Interviewer: The target is a DUF7674 domain-containing protein from Micromonospora, possibly one domain of it: MLAAKDAAEVRRWTSNPSAADADEGDAEDPPLLLRLSHLAGALTEHVDDMPASERVAFFGILDAVLADGDQSERDAVATGFLESMMAAADRGFDLRRVWHELGPRAQRYCRDWNAFTGVRSPDFMRPA

The starting design is a minibinder of 66 residues: SMFFSFLSFLSDEERETVLYLYEVLKRIKRRLLEEGYSPEEVKKILGKYVEGEFAKDFFEEFWRRY

Backbone model:
């Protein structure tokens, strides 16, 4: 039930509906991209508190979305979550902690993002 | 429920985002079944998105429940 309501909310913020009856709360739901950016920040902060099995499973869901989500969902995972995780790495998050738990699509995106931005990917990020 | 224990550390917005991702995964499963893939084929397809023994256990449980 909650998940169906959340999906409807995501569709609403992408369609730019009228706000004429906008006493629906103190703030609009942020776009999925921002929500995934916030989630990446929270997870990178709490990485040591997550069981490894849960990290691997969660990253697998992200790779499933990268493979078969709609375009806006794929973009939100890539530019929202993965780029925010890379930014956290620039601020001290140890990307090595999770690199081999990421799915192959997420790993490729991160390498491509480094190449696009002119950042050298460390050796642990190289494809096997 | 297949709730991650790490949800306890998240804000309401962050938890709802994770729950939304579950809905995307359910939608992907449903689409594959409607396209005529067998249950075993769908499990293999979902398993291809996730590498690792622990992730396969999660998707197997997800499949069984949803």
């Amino acid at each position: 039930m909650l998940a169906a309501k959340d999906a409807a909310e995501v569709r609403r913020w992408t369609s730019n509906p009228s706000a004429a009856d906008a006493d629906e709360g103190d703030a609009e739901d942020p776009p999925l991209l921002l929500r995934l950016s916030h989630l990446a920040g929270a997870l990178t902060e709490h990485v040591d508190d997550m069981p490894a099995s849960e990290r691997v499973a969660f990253f697998g869901i992200l790779d499933a979305v990268l493979a078969d989500g709609d375009q806006s969902e794929r973009d939100a995972v890539a530019t929202g979550f993965l780029e925010s995780m890379m930014a956290a790495a620039d601020r001290g998050f140890d990307l090595r902690r999770v690199w081999h738990e990421l799915g192959p699509r997420a790993q490729r995106y991160c390498r491509d993002w480094n190449a696009f931005t002119g950042v050298r990917s460390p050796d642990f990020m190289r494809p096997a | 429920s297949m709730f991650f224990s790490f949800l306890s550390f998240l804000s309401d917005e962050e938890r709802e985002t994770v729950l939304y991702l579950y809905e995307v995964l359910k939608r992907i499963k449903r689409r594959l079944l409607e396209e005529g893939y067998s249950p075993e084929e769908v499990k293999k397809i979902l398993g291809k998105y996730v590498e690792g023994e622990f992730a396969k256990d999660f998707f197997e449980e997800f499949w069984r429940r949803y």

Where do the two meet?

Designer: All the structures and outcomes here are computed predictions, with no binding measurements behind them. The site is mostly helical, with a nonpolar stretch formed by target L36, L39, F58, I61 and V65. Around it lie charged target residues, including R35, E54, D68 and E73. The binder lays its second helix along this surface, and its other three helices add contacts. This design is our first parent sequence, and a candidate replaces the parent only by outranking it.

Interviewer: What does F4S do, in the binder's opening loop?

Designer: Predicted binding is about the same. F4 lies against target E54, A57, F58 and I61, whereas serine only grazes E54, and binder S5 loses a hydrogen bond to that glutamate. Binder F3 takes over the other three partners, which probably compensates. The parent keeps F4.

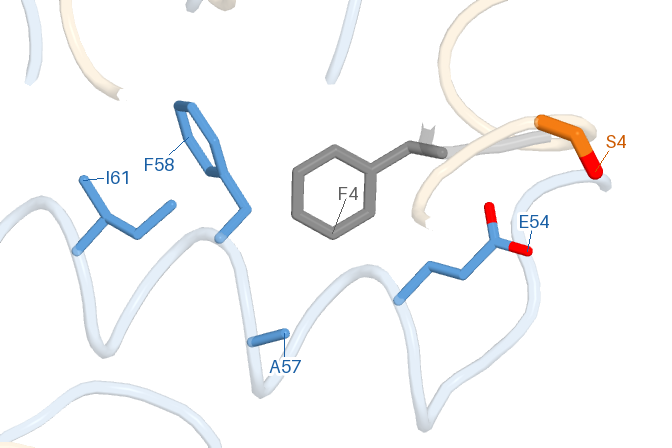
F4S, with the old side chain in gray, the new one in orange, and target E54, A57, F58 and I61 in blue. Throughout, dashed lines are the polar contacts of just the one model drawn; the discussion ignores those that don't recur across predictions.

Interviewer: And Y49W, in the third helix?

Designer: The score hardly moves, so Y49 stays. Tyrosine contacts target A64, A67 and R105 and hydrogen-bonds to D68. Tryptophan gives up that bond and rests on target D63, A67, P104 and R105, apparently an even trade.

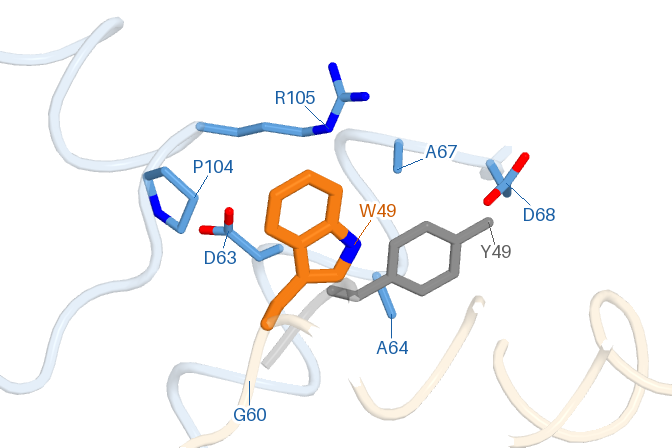
Y49W beside target D63, A64, A67, D68, P104 and R105.

Interviewer: How do R27L in the second helix and F59I in the fourth fare together?

Designer: They tie with the parent and are dropped. Leucine cannot keep R27's salt bridge to target E73, and position 59 loses a marginal contact with target I61. Binder R31 pairs with E73 instead, and binder I28 gains contacts, which may offset losses here and at binder L10 and E13.

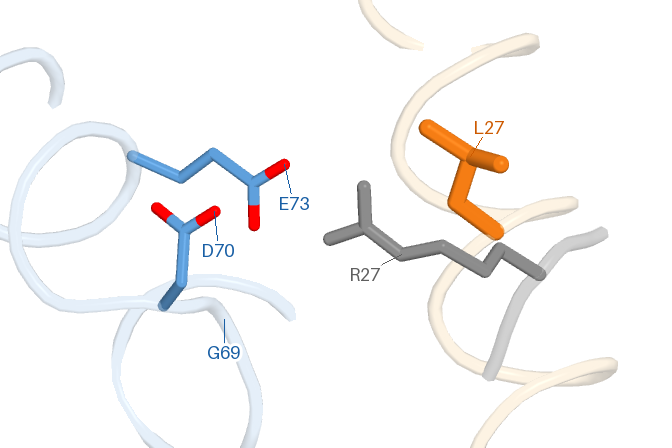
R27L near target G69, D70 and E73.

Interviewer: What about S5H, in the first helix?

Designer: It makes no real difference to predicted binding. Serine's side-chain hydrogen bond to target E54 goes, while the backbone bond survives. The hydroxyl therefore seems dispensable, though the parent keeps it.

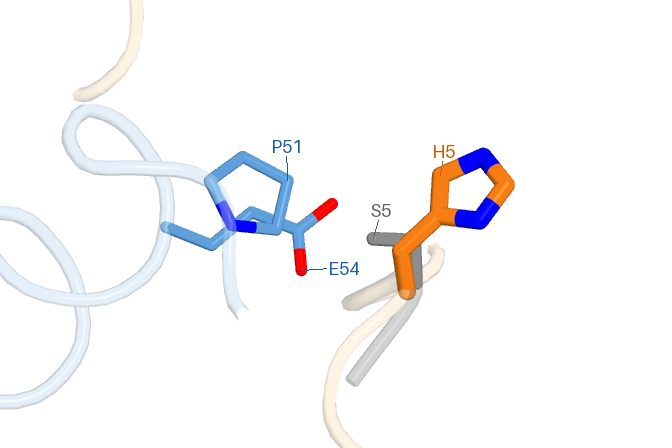
S5H with target P51 and E54.

Interviewer: What comes of E16Y, in the second helix?

Designer: This candidate is level by the score and is set aside. E16 only brushes target R35. Tyrosine reaches target W13, while binder Y49 loses touch with target R105, so the new contact brings no net benefit.

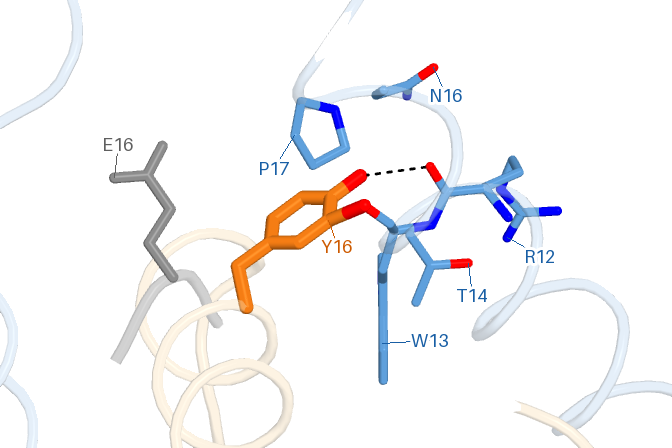
E16Y near target R12, W13 and T14, with the old binder overlaid on the new pose.

Interviewer: Suppose two loop residues change at once, with F4L and L10A?

Designer: Predicted binding holds steady, and neither is adopted. Leucine trades F4's broad packing for a backbone hydrogen bond to target E54, and alanine loses L10's contact with target L39. Binder F3, F6 and F9 find new partners as F6 leaves several old ones, which suggests an adaptable segment.

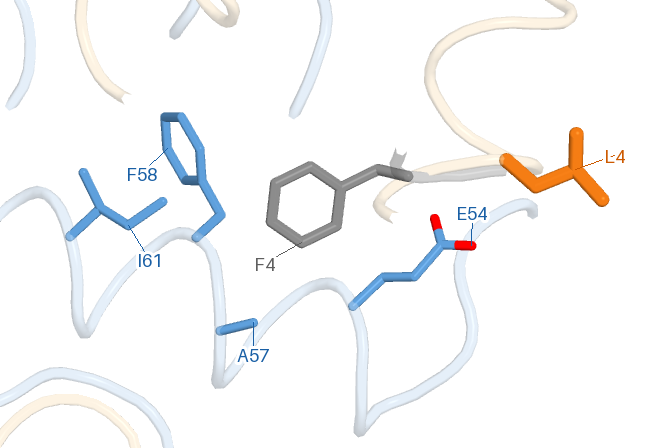
F4L alongside target E54, A57, F58 and I61.

Interviewer: Back in the third helix, what does Y49N do?

Designer: It scores much like the parent, which stays. Asparagine gives up tyrosine's packing and its hydrogen bond to target D68, scarcely reaching target P104 and R105. Those tyrosine contacts seem to count for little in this sequence.

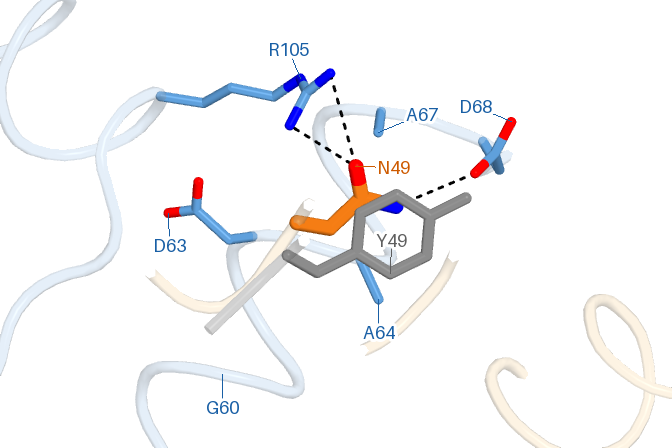
Y49N with target A64, A67, D68 and R105.

Interviewer: And L19R, in the second helix?

Designer: Predicted binding is essentially unchanged, so L19 remains. Neither side chain has a lasting contact with the target, which probably explains why a charge is tolerated. Binder E13 loses its packing against target R35 at no evident cost.

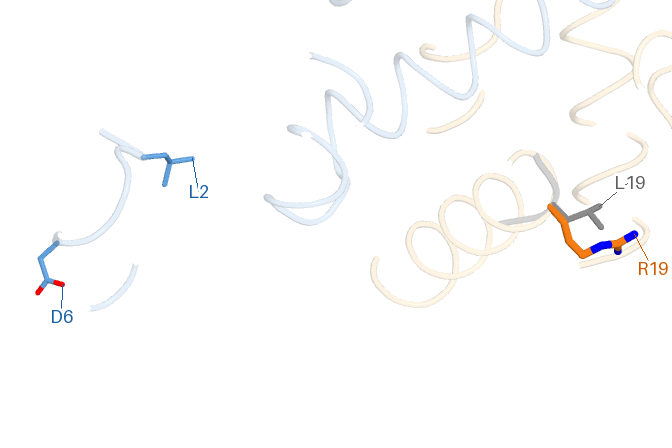
L19R with target L2 and D6.

Interviewer: What happens when E23R reverses a charge on that helix?

Designer: The result is a draw, and E23 is retained. Glutamate makes no consistent target contact, and arginine only skims target E24. Opposite charges can attract, but no salt bridge forms here.

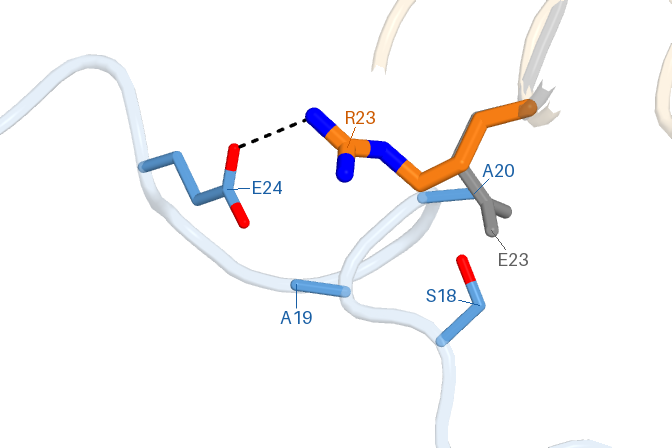
E23R near target S18, A19, A20 and E24, with the old binder placed on the new pose.

Interviewer: How about L32Y in the second helix, with A55G in the fourth?

Designer: Predicted binding is stronger, and this becomes the parent sequence. Binder L32 has no regular partner on the target, whereas tyrosine lies against target D68 and hydrogen-bonds to it. Glycine gives up most of A55's contact with target A57, and binder V50 leaves target G60. A hydrogen-bond donor suits aspartate, so tyrosine is a plausible contributor, but neither substitution appears alone and the credit belongs to the pair.

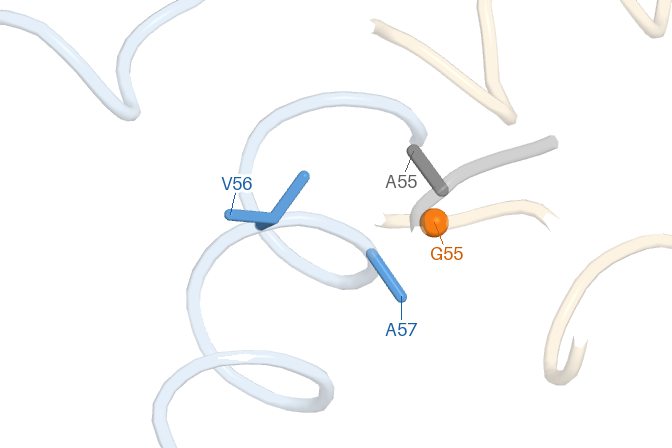
A55G next to target V56 and A57.

Interviewer: On that parent, what does F3L do in the opening loop?

Designer: The score is about the same, and F3 stays. With F4 present, neither phenylalanine nor leucine at position 3 settles on the target. Binder V50 regains target G60, to no clear effect.

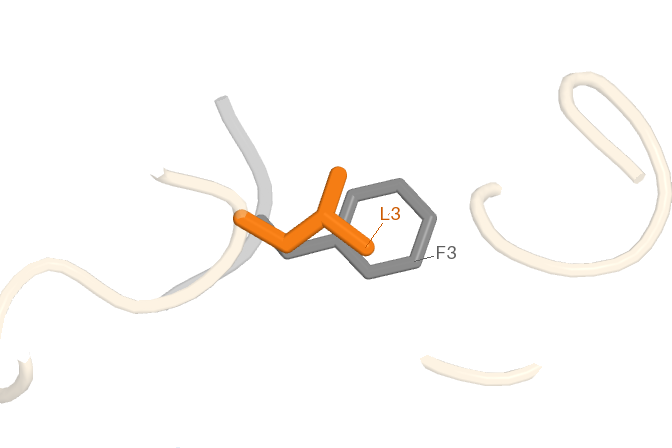
F3L, with no target residue close enough to be drawn.

Interviewer: What about V24K, in the second helix?

Designer: It is inferior by the score and is dropped. Valine fits against target V65 and E73. Lysine forms a salt bridge with E73 but loses V65, and binder R27 loses its bridges to target D70 and E73. My inference is that lysine sacrifices a nonpolar fit only to compete for a charge that already has a partner.

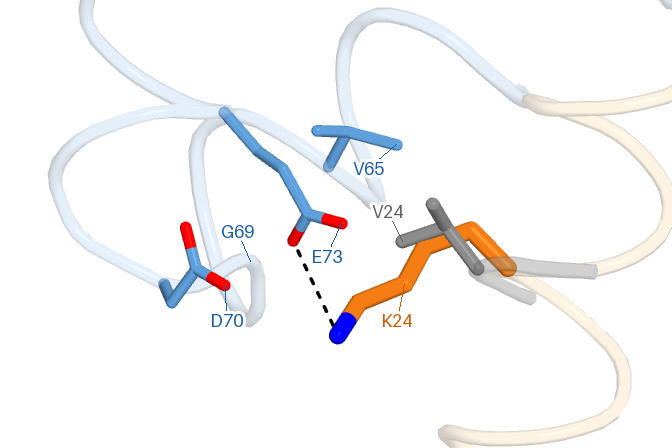
V24K among target V65, G69, D70 and E73.

Interviewer: And F54G, in the loop before the fourth helix?

Designer: That candidate is superior by the score, so G54 joins the parent sequence. Phenylalanine rests on target V56, while glycine only grazes target S53 and V56, and binder V50 returns to target G60. The contacts do not really explain the gain, since that same return brings nothing with F3L. Glycine may let the loop turn more comfortably.

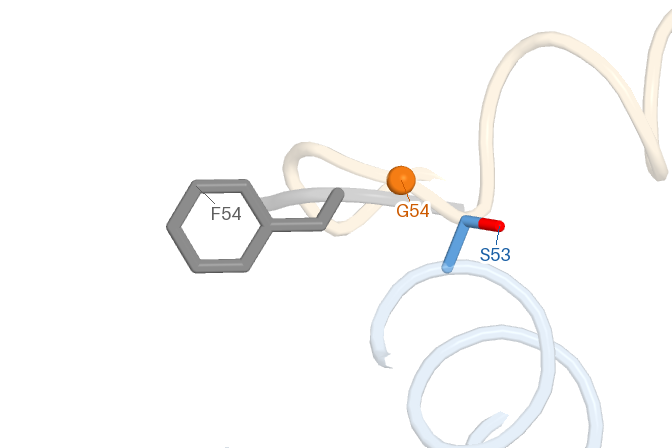
F54G by target S53, with the old binder superimposed on the new pose.

Interviewer: How does R31Y, in the second helix, compare?

Designer: Predicted binding is weaker, so arginine stays. In this parent R31 forms a salt bridge with target D70. Tyrosine finds no stable contact, and binder R27 loses its own bridge to D70 too. This acidic target loop seems to favor a positive partner.

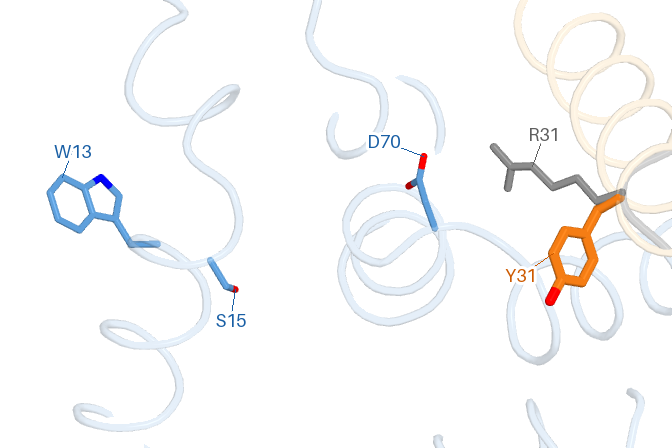
R31Y with target W13, S15 and D70.

Interviewer: What follows from L10H, in the loop before the second helix, combined with L21Q within that helix?

Designer: Predicted binding is far weaker, and both are discarded. In the parent, L10 touches target L39 and L21 touches target F58. The candidate cannot be placed reliably on the target, so its contacts are unknown. Putting polar groups against this nonpolar surface is probably costly. The earlier tolerance of L10A casts suspicion on L21Q, but histidine differs from alanine, and either substitution could contribute.

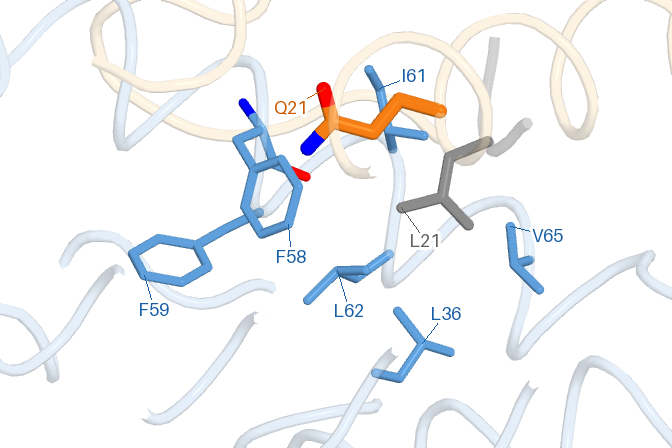
L21Q near target L36, F58, I61, L62 and V65, with the candidate overlaid on the parent's pose.

Interviewer: What does V50F do in the third helix?

Designer: It gives stronger predicted binding and is carried forward. Valine reaches only target G60, while phenylalanine spans target A57, G60 and I61. Binder Y49 also gains contact with target G60 and D63. Glycine leaves a shallow hollow on a helix surface, and the larger ring probably covers it better.

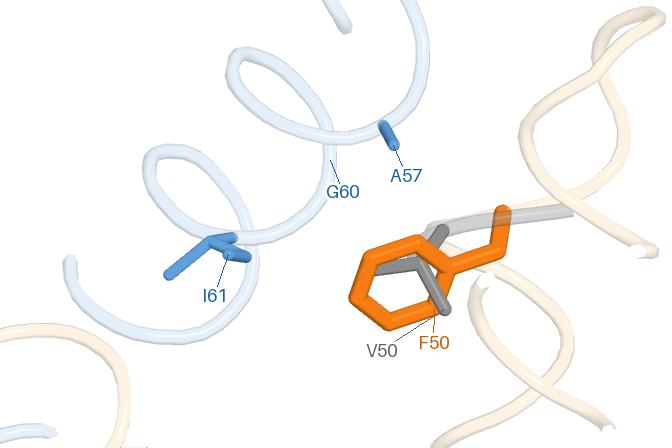
V50F facing target A57, G60 and I61.

Interviewer: And shortening a side chain in the second helix, with E14D?

Designer: By the score, little changes, and E14 remains. Glutamate lies along target L39 and A42. Aspartate keeps L39 and hydrogen-bonds to target H38, but binder E13 loses its own bond to H38, and some packing goes elsewhere. The gains and losses appear to cancel.

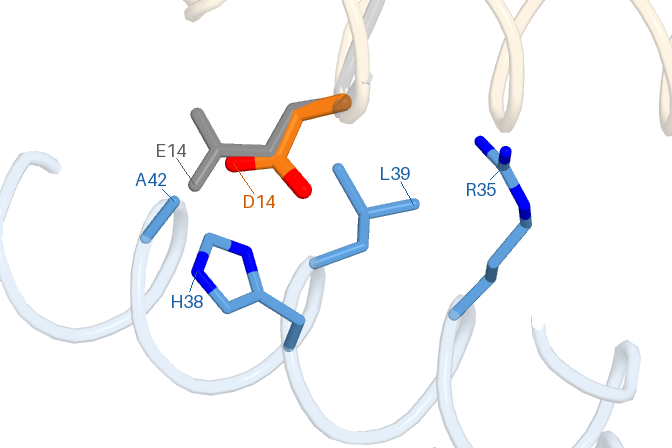
E14D near target R35, H38, L39 and A42, with the old binder aligned to the new pose.

Interviewer: How does the loop substitution F4S behave on the present parent?

Designer: Predicted binding is again about equal, and F4 is kept. Serine loses the ring's packing, and binder S5 loses a hydrogen bond to target E54. Binder F3 moves onto target E54, A57 and F58, once more seeming to stand in for its neighbor.

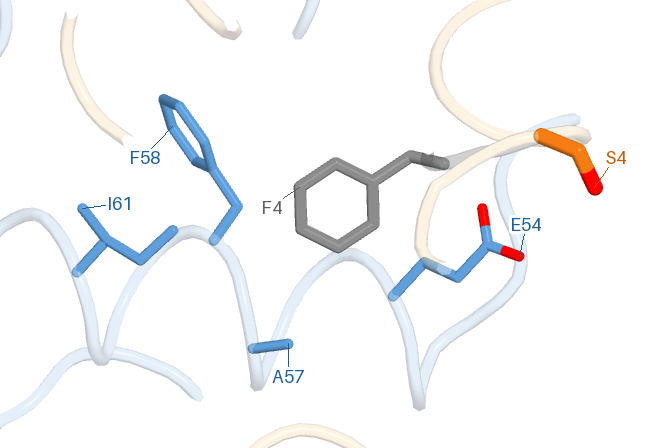
F4S beside target E54, A57, F58 and I61.

Interviewer: What about F4R and E14I together, at those same two positions?

Designer: The pair is inferior by the score and is not kept. Arginine only brushes target E54, and binder F3 picks up E54 without covering target A57 or F58. Isoleucine contacts target H38, L39 and A42, while binder L10 loses L39 and binder S5 loses a hydrogen bond. Poorer cover of F4's nonpolar patch may be responsible, but the two effects cannot be separated.

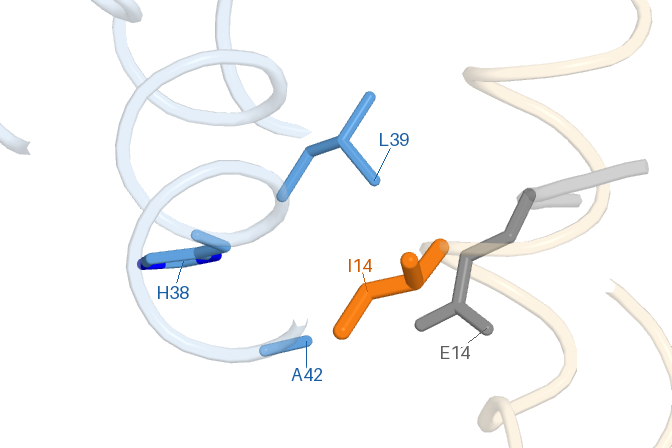
E14I with target H38, L39 and A42.

Interviewer: Which candidate ranks highest overall?

Designer: The one carrying L32Y, V50F, F54G and A55G. Its predicted binding is far stronger than the starting design's, and its interface is modelled with confidence. Its sequence is: SMFFSFLSFLSDEERETVLYLYEVLKRIKRRYLEEGYSPEEVKKILGKYFEGEGGKDFFEEFWRRY

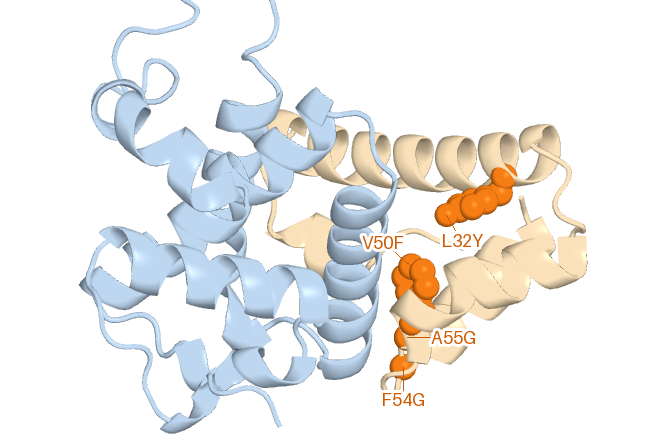
The whole final complex, with the target in pale blue, the binder in pale orange, and side chains that differ from the start as orange spheres.

Interviewer: So what does this target want from a binder?

Designer: The predictions favor a nonpolar center, with binder L10, V18, L21 and V24 covering target L36, L39, F58 and V65. Aromatic rings extend that cover, with binder F4 and F6 around target E54 and F58, and binder F50 across target A57, G60 and I61. Binder T17 and Y20 add hydrogen bonds to target R35 and E73, although no candidate tests them.

At the acidic edge, the predictions favor arginine at binder position 31, facing target D70. Tyrosine at binder position 32, bonded to target D68, is favored in combination with glycine at 55. Glycine is also preferred to phenylalanine at binder position 54, for uncertain reasons. Binder positions 3, 5, 16, 19, 23 and 49 tolerate the substitutions tried, and position 4 accepts serine with F3 beside it.

The changes to avoid in the binder are lysine at 24, tyrosine at 31, F4R together with E14I, and above all the polar pair L10H and L21Q against the target's nonpolar center.